The target was a cupin type-2 domain-containing protein from Flavihumibacter.

Target sequence: MLHLNDIPAKEFLPGLFGKMLHGESSTLGVWEIRKGAVIPEHSHVNEQITYITEGELQMTIGGKTTVFGPGNVQVIPPNVPHSGLALTDCRVIDSWTPVREAYR

Starting nanobody binder, numbered sequentially: QVQLVETGGGLVQAGGSLRLSCAASGNILNIIYSGWFRQAPGKQRELVAAIISRDRVYYADSVKGRFTISRDNTKGSVYLQMNSLKPEDTAVYYCAAVQSGEGFDFAFYWGRGTQVTVSS

Co-folded model of the target and the binder:
């Protein structure tokens, strides 16, 4: 059993701080995102599930822009381009399947 | 690799102005984000201003209307014009850049920082 406090945070992009837990088949990411931080448009082979727990995160997914607030969840299918802009400080949980190798 | 160097910091009286410059060198192709952050003693680094796309600029609420970020693509330089400075603006200011790589891998870079001190 691990506690989040035992997982070191890393700044993956300016203002985007993540803790990653890698299993055999998936990755869980726990993000703290500073207001104004940008997640540039990108895509990956992993199916991603995004869960906003705090704050307001503007996401563009497959060309559609929506503001996600606490409790919002979204499946981002494989290879779908997506980007984000934190309108407030945010806390976000992401999962990726298969393992998100770029974050190892 | 990209190297970022900040200049223009210093000591200024409250109400004064400073202009920070961030020079980028090395392989500066595909820089898709440029921003200014600051860190006061004992506090977390916070975003001040960023150029997040060709048409989009972000400012922290605490600096909006007083600070202006700009970019000179010819020189590869990013600037932060800071007007109406307050003692609360005292911090080390860092520039940051994000470079898009092959396969949408990102690299990001920090400068070493420049001190801004605003006396009351």
């Amino acid at each position: 059993m691990l506690h989040l406090n035992d997982i070191p945070a890393k700044e993956f992009l300016p203002g985007l701080f993540g803790k990653m837990l890698h299993g055999e088949s998936s990755t869980l990411g726990v993000w703290e995102i500073r207001k104004g931080a940008v997640i540039p448009e990108h895509s990956h082979v992993n199916e991603q599930i995004t869960y906003i727990t705090e704050g307001e995160l503007q996401m563009t997914i497959g060309g559609k822009t929506t503001v996600f607030g606490p409790g919002n969840v979204q499946v981002i299918p494989p290879n779908v381009p997506h980007s984000g802009l934190a309108l407030t400080d945010c806390r976000v949980i992401d999962s990726w399947t298969p393992v998100r190798e770029a974050y190892r | 690799q990209v190297q970022l160097v900040e200049t223009g910091g210093g000591l200024v009286q409250a109400g004064g102005s400073l202009r920070l410059s961030c020079a980028a060198s090395g392989n500066i192709l595909n820089i898709i984000y440029s921003g200014w952050f600051r860190q006061a003693p004992g506090k977390q680094r916070e975003l001040v201003a960023a150029i997040i796309s060709r048409d989009r600029v972000y400012y922290a609420d605490s600096v909006k209307g007083r600070f202006t970020i700009s970019r000179d693509n010819t020189k590869g330089s990013v600037y932060l014009q800071m007007n109406s400075l307050k003692p609360e603006d005292t911090a080390v200011y860092y520039c940051a850049a994000v470079q898009s790589g092959e396969g949408f891998d990102f690299a990001f870079y920090w400068g070493r920082g420049t001190q801004v001190t605003v006396s009351s």

Nothing was measured; all structures and effects on binding were computed predictions.

The Phe108Trp variant was predicted to bind more weakly than the starting nanobody, the initial template. In the binder's CDR3, Phe108 had rested against target Glu11, Phe12, Leu13 and Pro14. With tryptophan, the binder could not be placed reliably, suggesting that the larger ring did not fit.

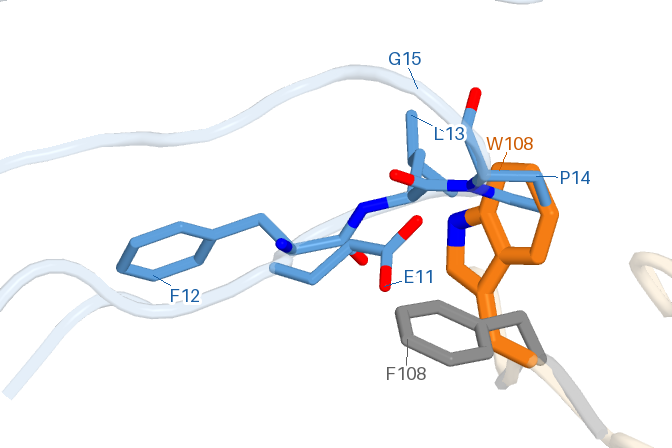
Phe108Trp overlaid on the template pose near target Glu11 to Gly15, with the old side chain gray, the new one orange and target residues blue. Each close-up shows one of several predicted models, with close polar atoms joined by dashes; the discussion ignores those that don't recur across predictions.

With Ile32Val, predicted binding was enhanced, and this variant became the template. Both side chains at this CDR1 position lay against target Pro40. Valine thus kept the hydrophobic contact with one carbon fewer, although the contacts did not explain its advantage.

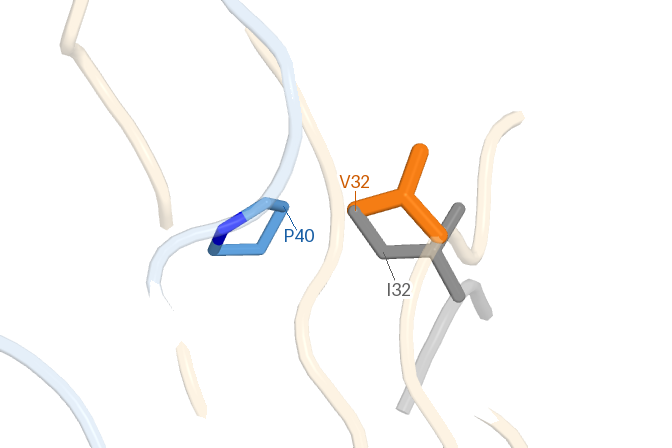
Ile32Val beside target Pro40.

All told, the Ala96Gln/Gly103Ala/Phe106Met variant was expected to bind far more weakly than the template. In CDR3, Phe106 had nestled against target Leu13, Pro40 and His42, while binder Ala96 and Gly103 had grazed target Pro14 and Ser43, respectively. No dependable binding mode emerged. Loss of the aromatic ring or crowding at either small residue could have been responsible.

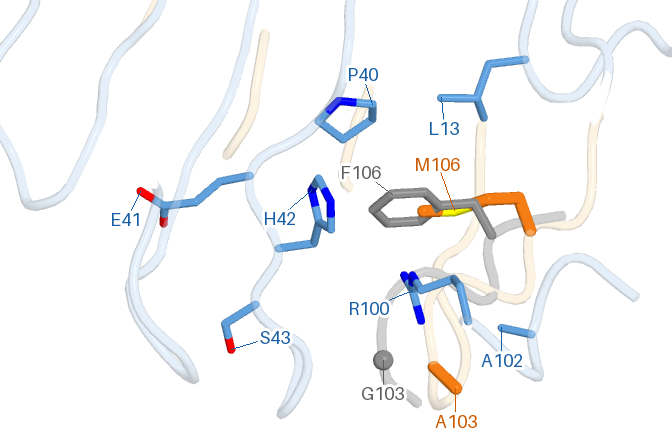
Phe106Met and Gly103Ala among target Leu13, Pro40, His42, Ser43 and Arg100.

When Phe108Leu was assessed, it was predicted to bind more strongly than the template, which it replaced. Leucine kept this CDR3 position in contact with target Glu11, Leu13 and Pro14 but gave up Phe12. In the binder framework, Arg45 gained a salt bridge to target Glu11, and Gln44 lost its hydrogen bond to target Arg34. The smaller side chain may have let the framework settle more favorably, consistent with the poorer result for tryptophan.

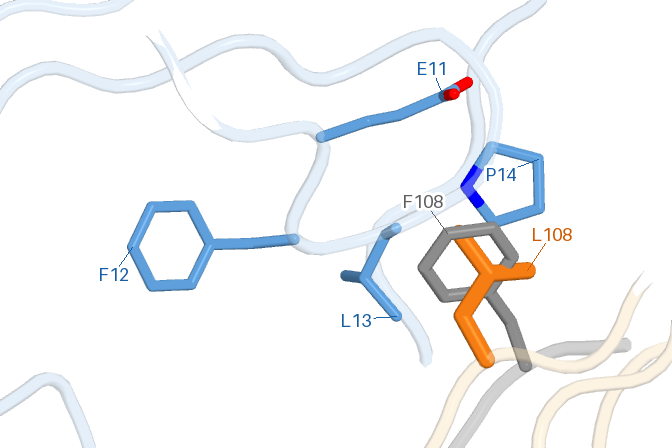
Phe108Leu beside target Glu11, Phe12, Leu13 and Pro14.

Modeling suggested that, upon Phe104Gly, the binder gained affinity, and the mutation was kept. The CDR3 phenylalanine had leaned on target His42 and Ser43. Glycine instead made backbone hydrogen bonds to the main chain of target Ser43 and to target Arg100, which also bonded to the backbone of binder Gly103. Glycine's small size and flexibility probably allowed the loop to reach these polar partners.

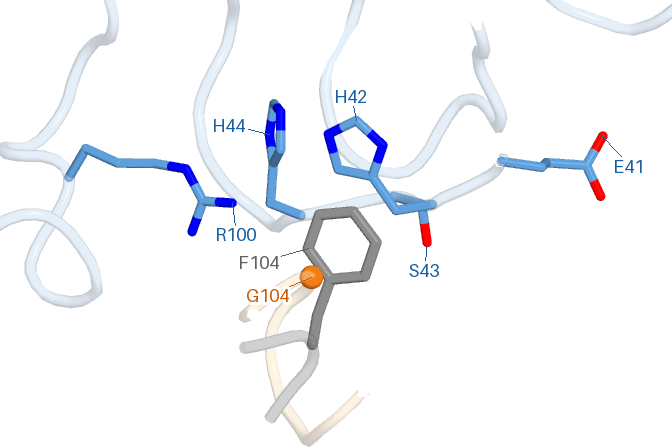
Phe104Gly with target Glu41 to His44 and Arg100.

The Val57Leu/Tyr58Leu/Ser100Glu variant showed predicted binding on par with the template and was not adopted. In CDR2, position 57 made no stable contact either way, and position 58 traded packing against target Gly36 for a marginal contact with target Val38. The new CDR3 glutamate only brushed target Glu41, His42 and Ser43. Binder Leu108 picked up target Phe12, but binder Tyr33, Arg45 and Leu47 lost contacts with target Val38, Arg34 and Gly36, respectively. Gains and losses may have offset each other.

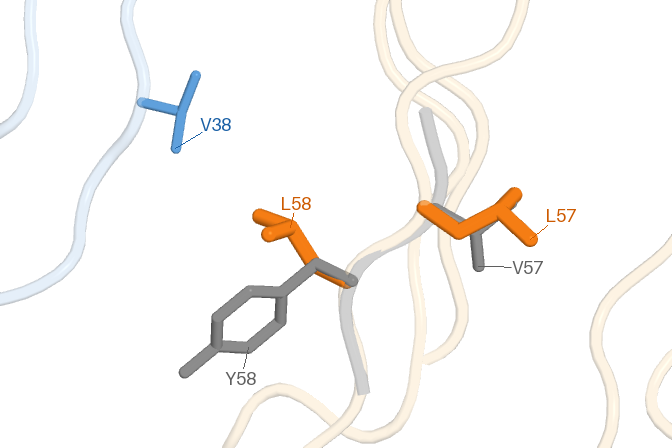
Tyr58Leu and Val57Leu with target Val38, the template overlaid on the variant's pose.

In the Ser34Asn/Tyr58Leu variant, computed binding was enhanced, and both mutations entered the template. CDR1 position 34 had no lasting target contact before or after. In CDR2, tyrosine's packing against target Gly36 gave way to light leucine contacts with target Gly36, Val38 and Leu85, and binder Asp61 lost its salt bridge to target Lys35. These changes did not explain the gain, and neither mutation was tested alone.

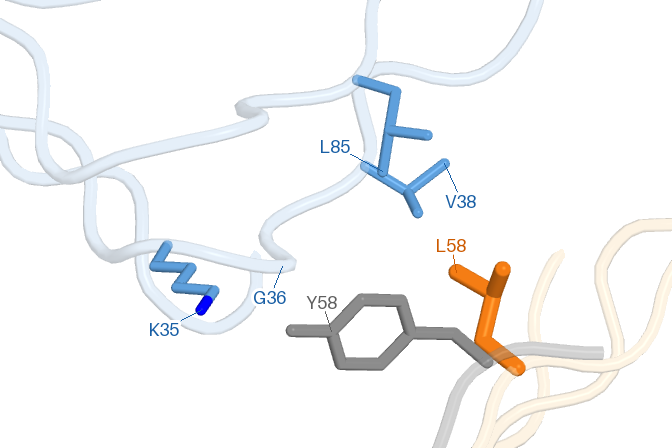
Tyr58Leu near target Lys35, Gly36, Val38 and Leu85.

Overall, the Tyr33Lys/Gly104Tyr/Asp105Ser variant was predicted to bind far more weakly than the template, and its position on the target was uncertain. In CDR1, Tyr33 had covered target Pro14 and Val38. In CDR3, Gly104 had hydrogen-bonded to target Ser43 and Arg100, and Asp105 had lain against target Ala102. A charge facing a nonpolar patch and renewed bulk at position 104 were both plausible causes, but the three effects could not be separated.

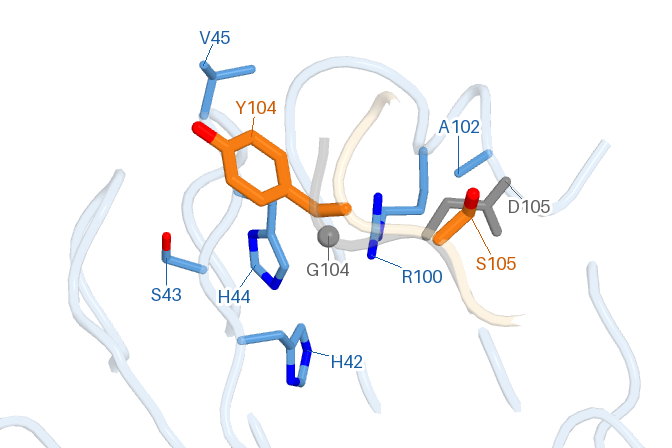
Gly104Tyr and Asp105Ser with target His42 to Val45, Arg100 and Ala102.

On assessment, Glu102Pro was expected to bind about as strongly as the template, which stayed unchanged. Neither residue at this CDR3 position engaged the target consistently, which may explain why a rigid proline was tolerated. Binder Leu47 lost its contact with target Gly36 at no evident cost.

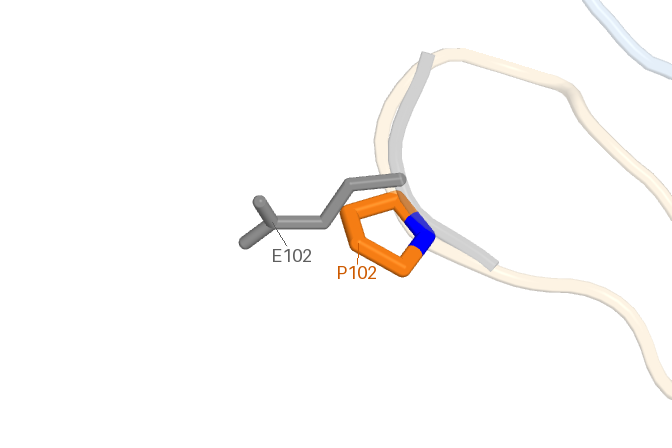
Glu102Pro, with no target residue close enough to draw.

Modeling indicated that, upon Val98Tyr and Leu108Phe, the binder lost a great deal of affinity. In CDR3, Tyr98 kept valine's contacts with target Leu13 and Pro14 and added Pro40, whereas binder Phe108 held only target Pro14, losing Glu11 and Leu13. Binder Tyr33, Arg45 and Asp105 disengaged from target Pro14, Glu11 and Ala102, respectively, although binder Asp61 regained its salt bridge to target Lys35. Two aromatic rings may have crowded the same patch and displaced their neighbors.

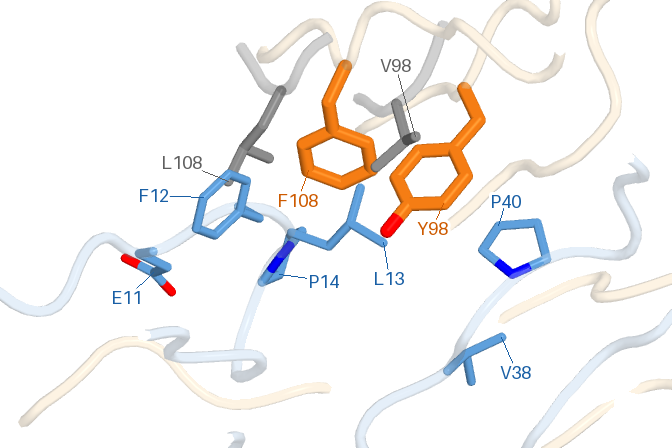
Val98Tyr and Leu108Phe with target Glu11 to Pro14, Val38 and Pro40.

The Leu29Phe/Val57Leu variant was predicted to bind on par with the template and was not carried forward. Neither CDR1 position 29 nor CDR2 position 57 held a persistent target contact before or after, so the larger side chains presumably had nothing to bury against.

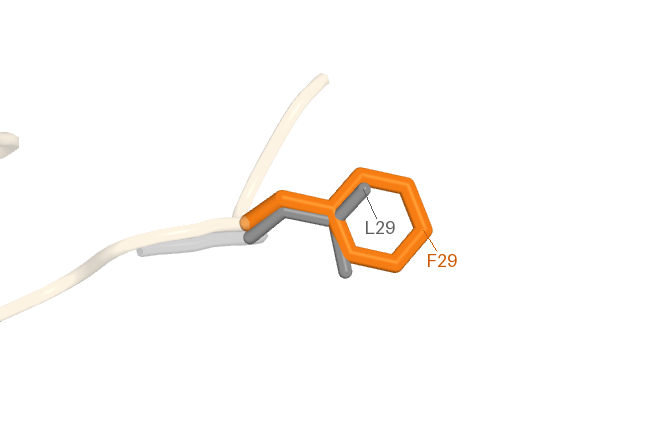
Leu29Phe, with no target residue within drawing range.

With Tyr33Ile, predicted binding was greatly diminished relative to the template. Isoleucine kept neither of the CDR1 tyrosine's contacts with target Pro14 and Val38, and neighboring binder Val32 came away from target Pro40. New packing of binder Ile52 against target Leu85 and binder Leu108 against target Phe12 did not compensate. The shorter, branched side chain probably lacked the reach and flat face needed to span this patch.

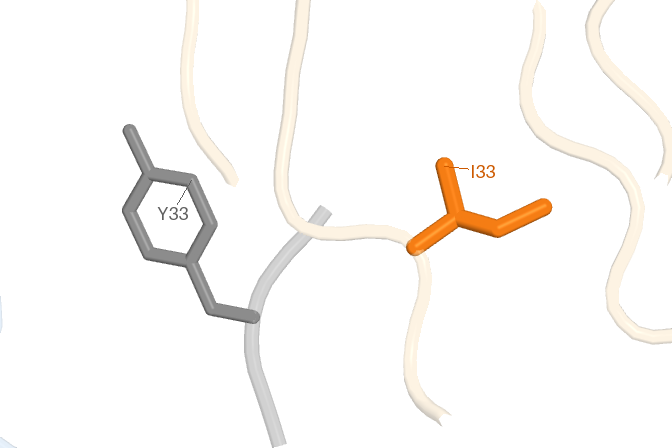
Tyr33Ile, with the template overlaid on the variant's pose and no target residue near enough to draw.

All told, the Ala96Ser variant bound much like the template in the model and was not kept. Both residues, at the base of CDR3, only skimmed target Pro14, so the added hydroxyl apparently mattered little.

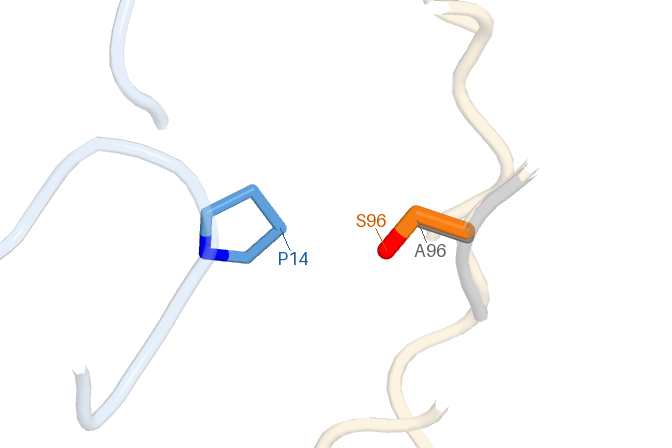
Ala96Ser beside target Pro14.

When Arg56Ala was assessed, its computed binding was about as strong as that of the template, which was retained. The CDR2 arginine had made glancing contacts with target Gln58 and Leu85. Alanine lost them, suggesting that they had contributed little.

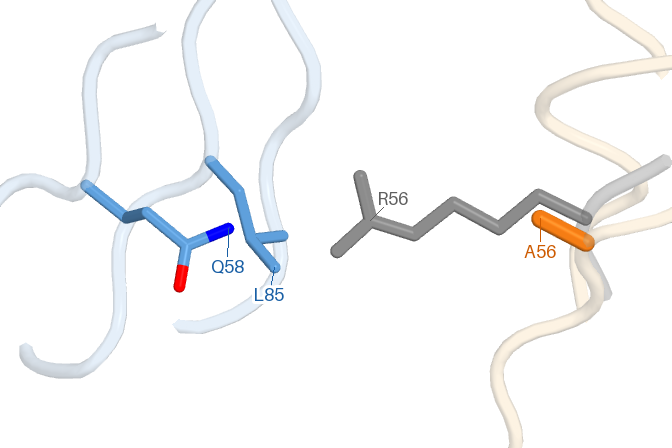
Arg56Ala near target Gln58 and Leu85.

Modeling suggested that, upon Gly101Leu, Gly103His and Asp105Asn, the binder gained affinity, and this CDR3 variant became the template. Position 101 still lacked a stable contact, and position 103 kept its backbone hydrogen bond to target Arg100. Binder Asn105 preserved aspartate's packing against target Ala102 and added a hydrogen bond to that residue's backbone. An amide can donate a hydrogen bond where a carboxylate cannot, which offered a possible explanation, though no variant isolated this mutation.

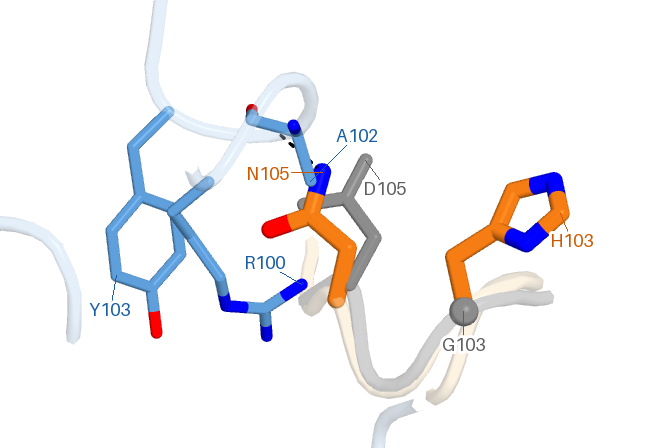
Gly103His and Asp105Asn with target Arg100, Ala102 and Tyr103.

The Tyr33Ile/Arg56Trp/Asn105Leu variant was expected to show far weaker binding than the template. CDR1 again lost its contacts with target Pro14, Val38 and Pro40. In CDR3, Leu105 lay against target Ala102 and Tyr103 but lacked asparagine's hydrogen bond. CDR2 packed more closely, with Trp56 against target Gln58 and Leu85, Ile52 against target Leu85, and Leu58 against target Gly36. Given its effect alone, Tyr33Ile probably caused much of the loss.

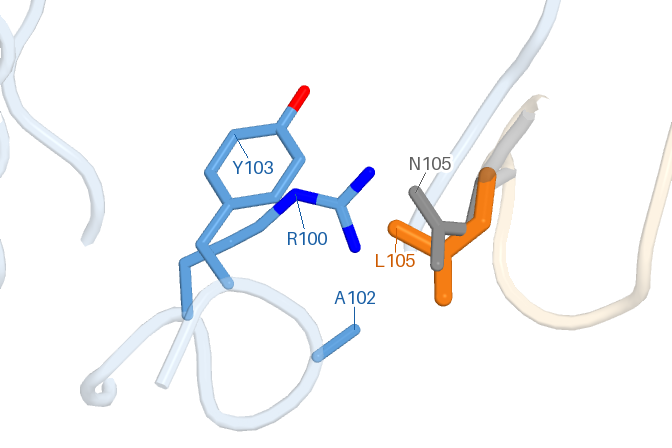
Asn105Leu with target Arg100, Ala102 and Tyr103.

With Ile52Val, predicted binding was preserved, and the template was left as it was. Both CDR2 side chains sat against target Val38, so isoleucine's extra carbon appeared dispensable.

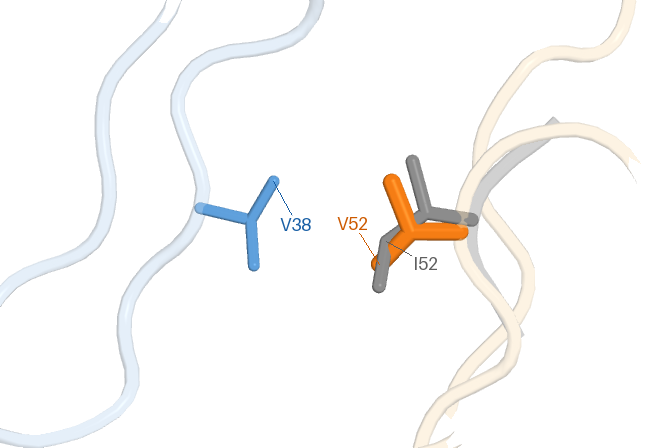
Ile52Val beside target Val38.

The best design carried Ile32Val, Ser34Asn, Tyr58Leu, Gly101Leu, Gly103His, Phe104Gly, Asp105Asn and Phe108Leu. It was predicted to bind far more strongly than the starting nanobody, and its interface was modeled with confidence.

Final sequence: QVQLVETGGGLVQAGGSLRLSCAASGNILNIVYNGWFRQAPGKQRELVAAIISRDRVLYADSVKGRFTISRDNTKGSVYLQMNSLKPEDTAVYYCAAVQSLEHGNFALYWGRGTQVTVSS

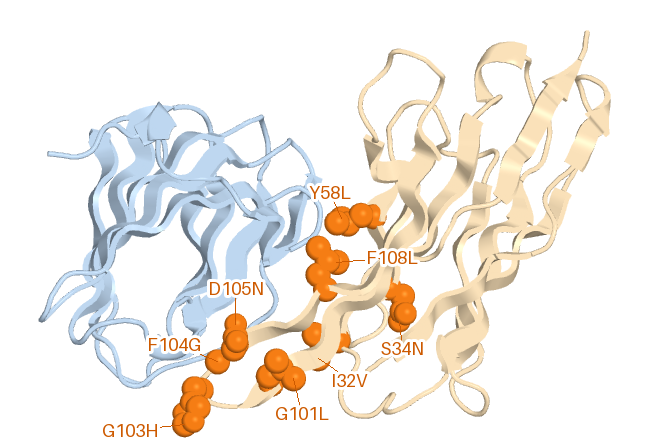
The final complex, with the target pale blue, the binder pale orange and side chains that differ from the start as orange spheres.

The predictions favored a binder that covered target Leu13, Pro14, Val38 and Pro40 with closely fitting hydrophobic side chains. These were the aromatic Tyr33 and Phe106 and the compact aliphatic residues at binder positions 32, 52, 98 and 108, although positions 98 and 106 were changed only in combination. Framework Phe37, Leu47 and Trp110 extended the packing, and framework Arg45 paired with target Glu11. Toward target Ser43, Arg100 and Ala102, the predictions favored hydrogen bonding, with glycine at binder position 104 and, less certainly, asparagine at 105.

They disfavored isoleucine in place of binder Tyr33, tryptophan at 108, and aromatic rings at 98 and 108 together. The mutations tried at binder positions 29, 56, 57 and 102, at the edge of the interface or beyond it, brought no predicted gain.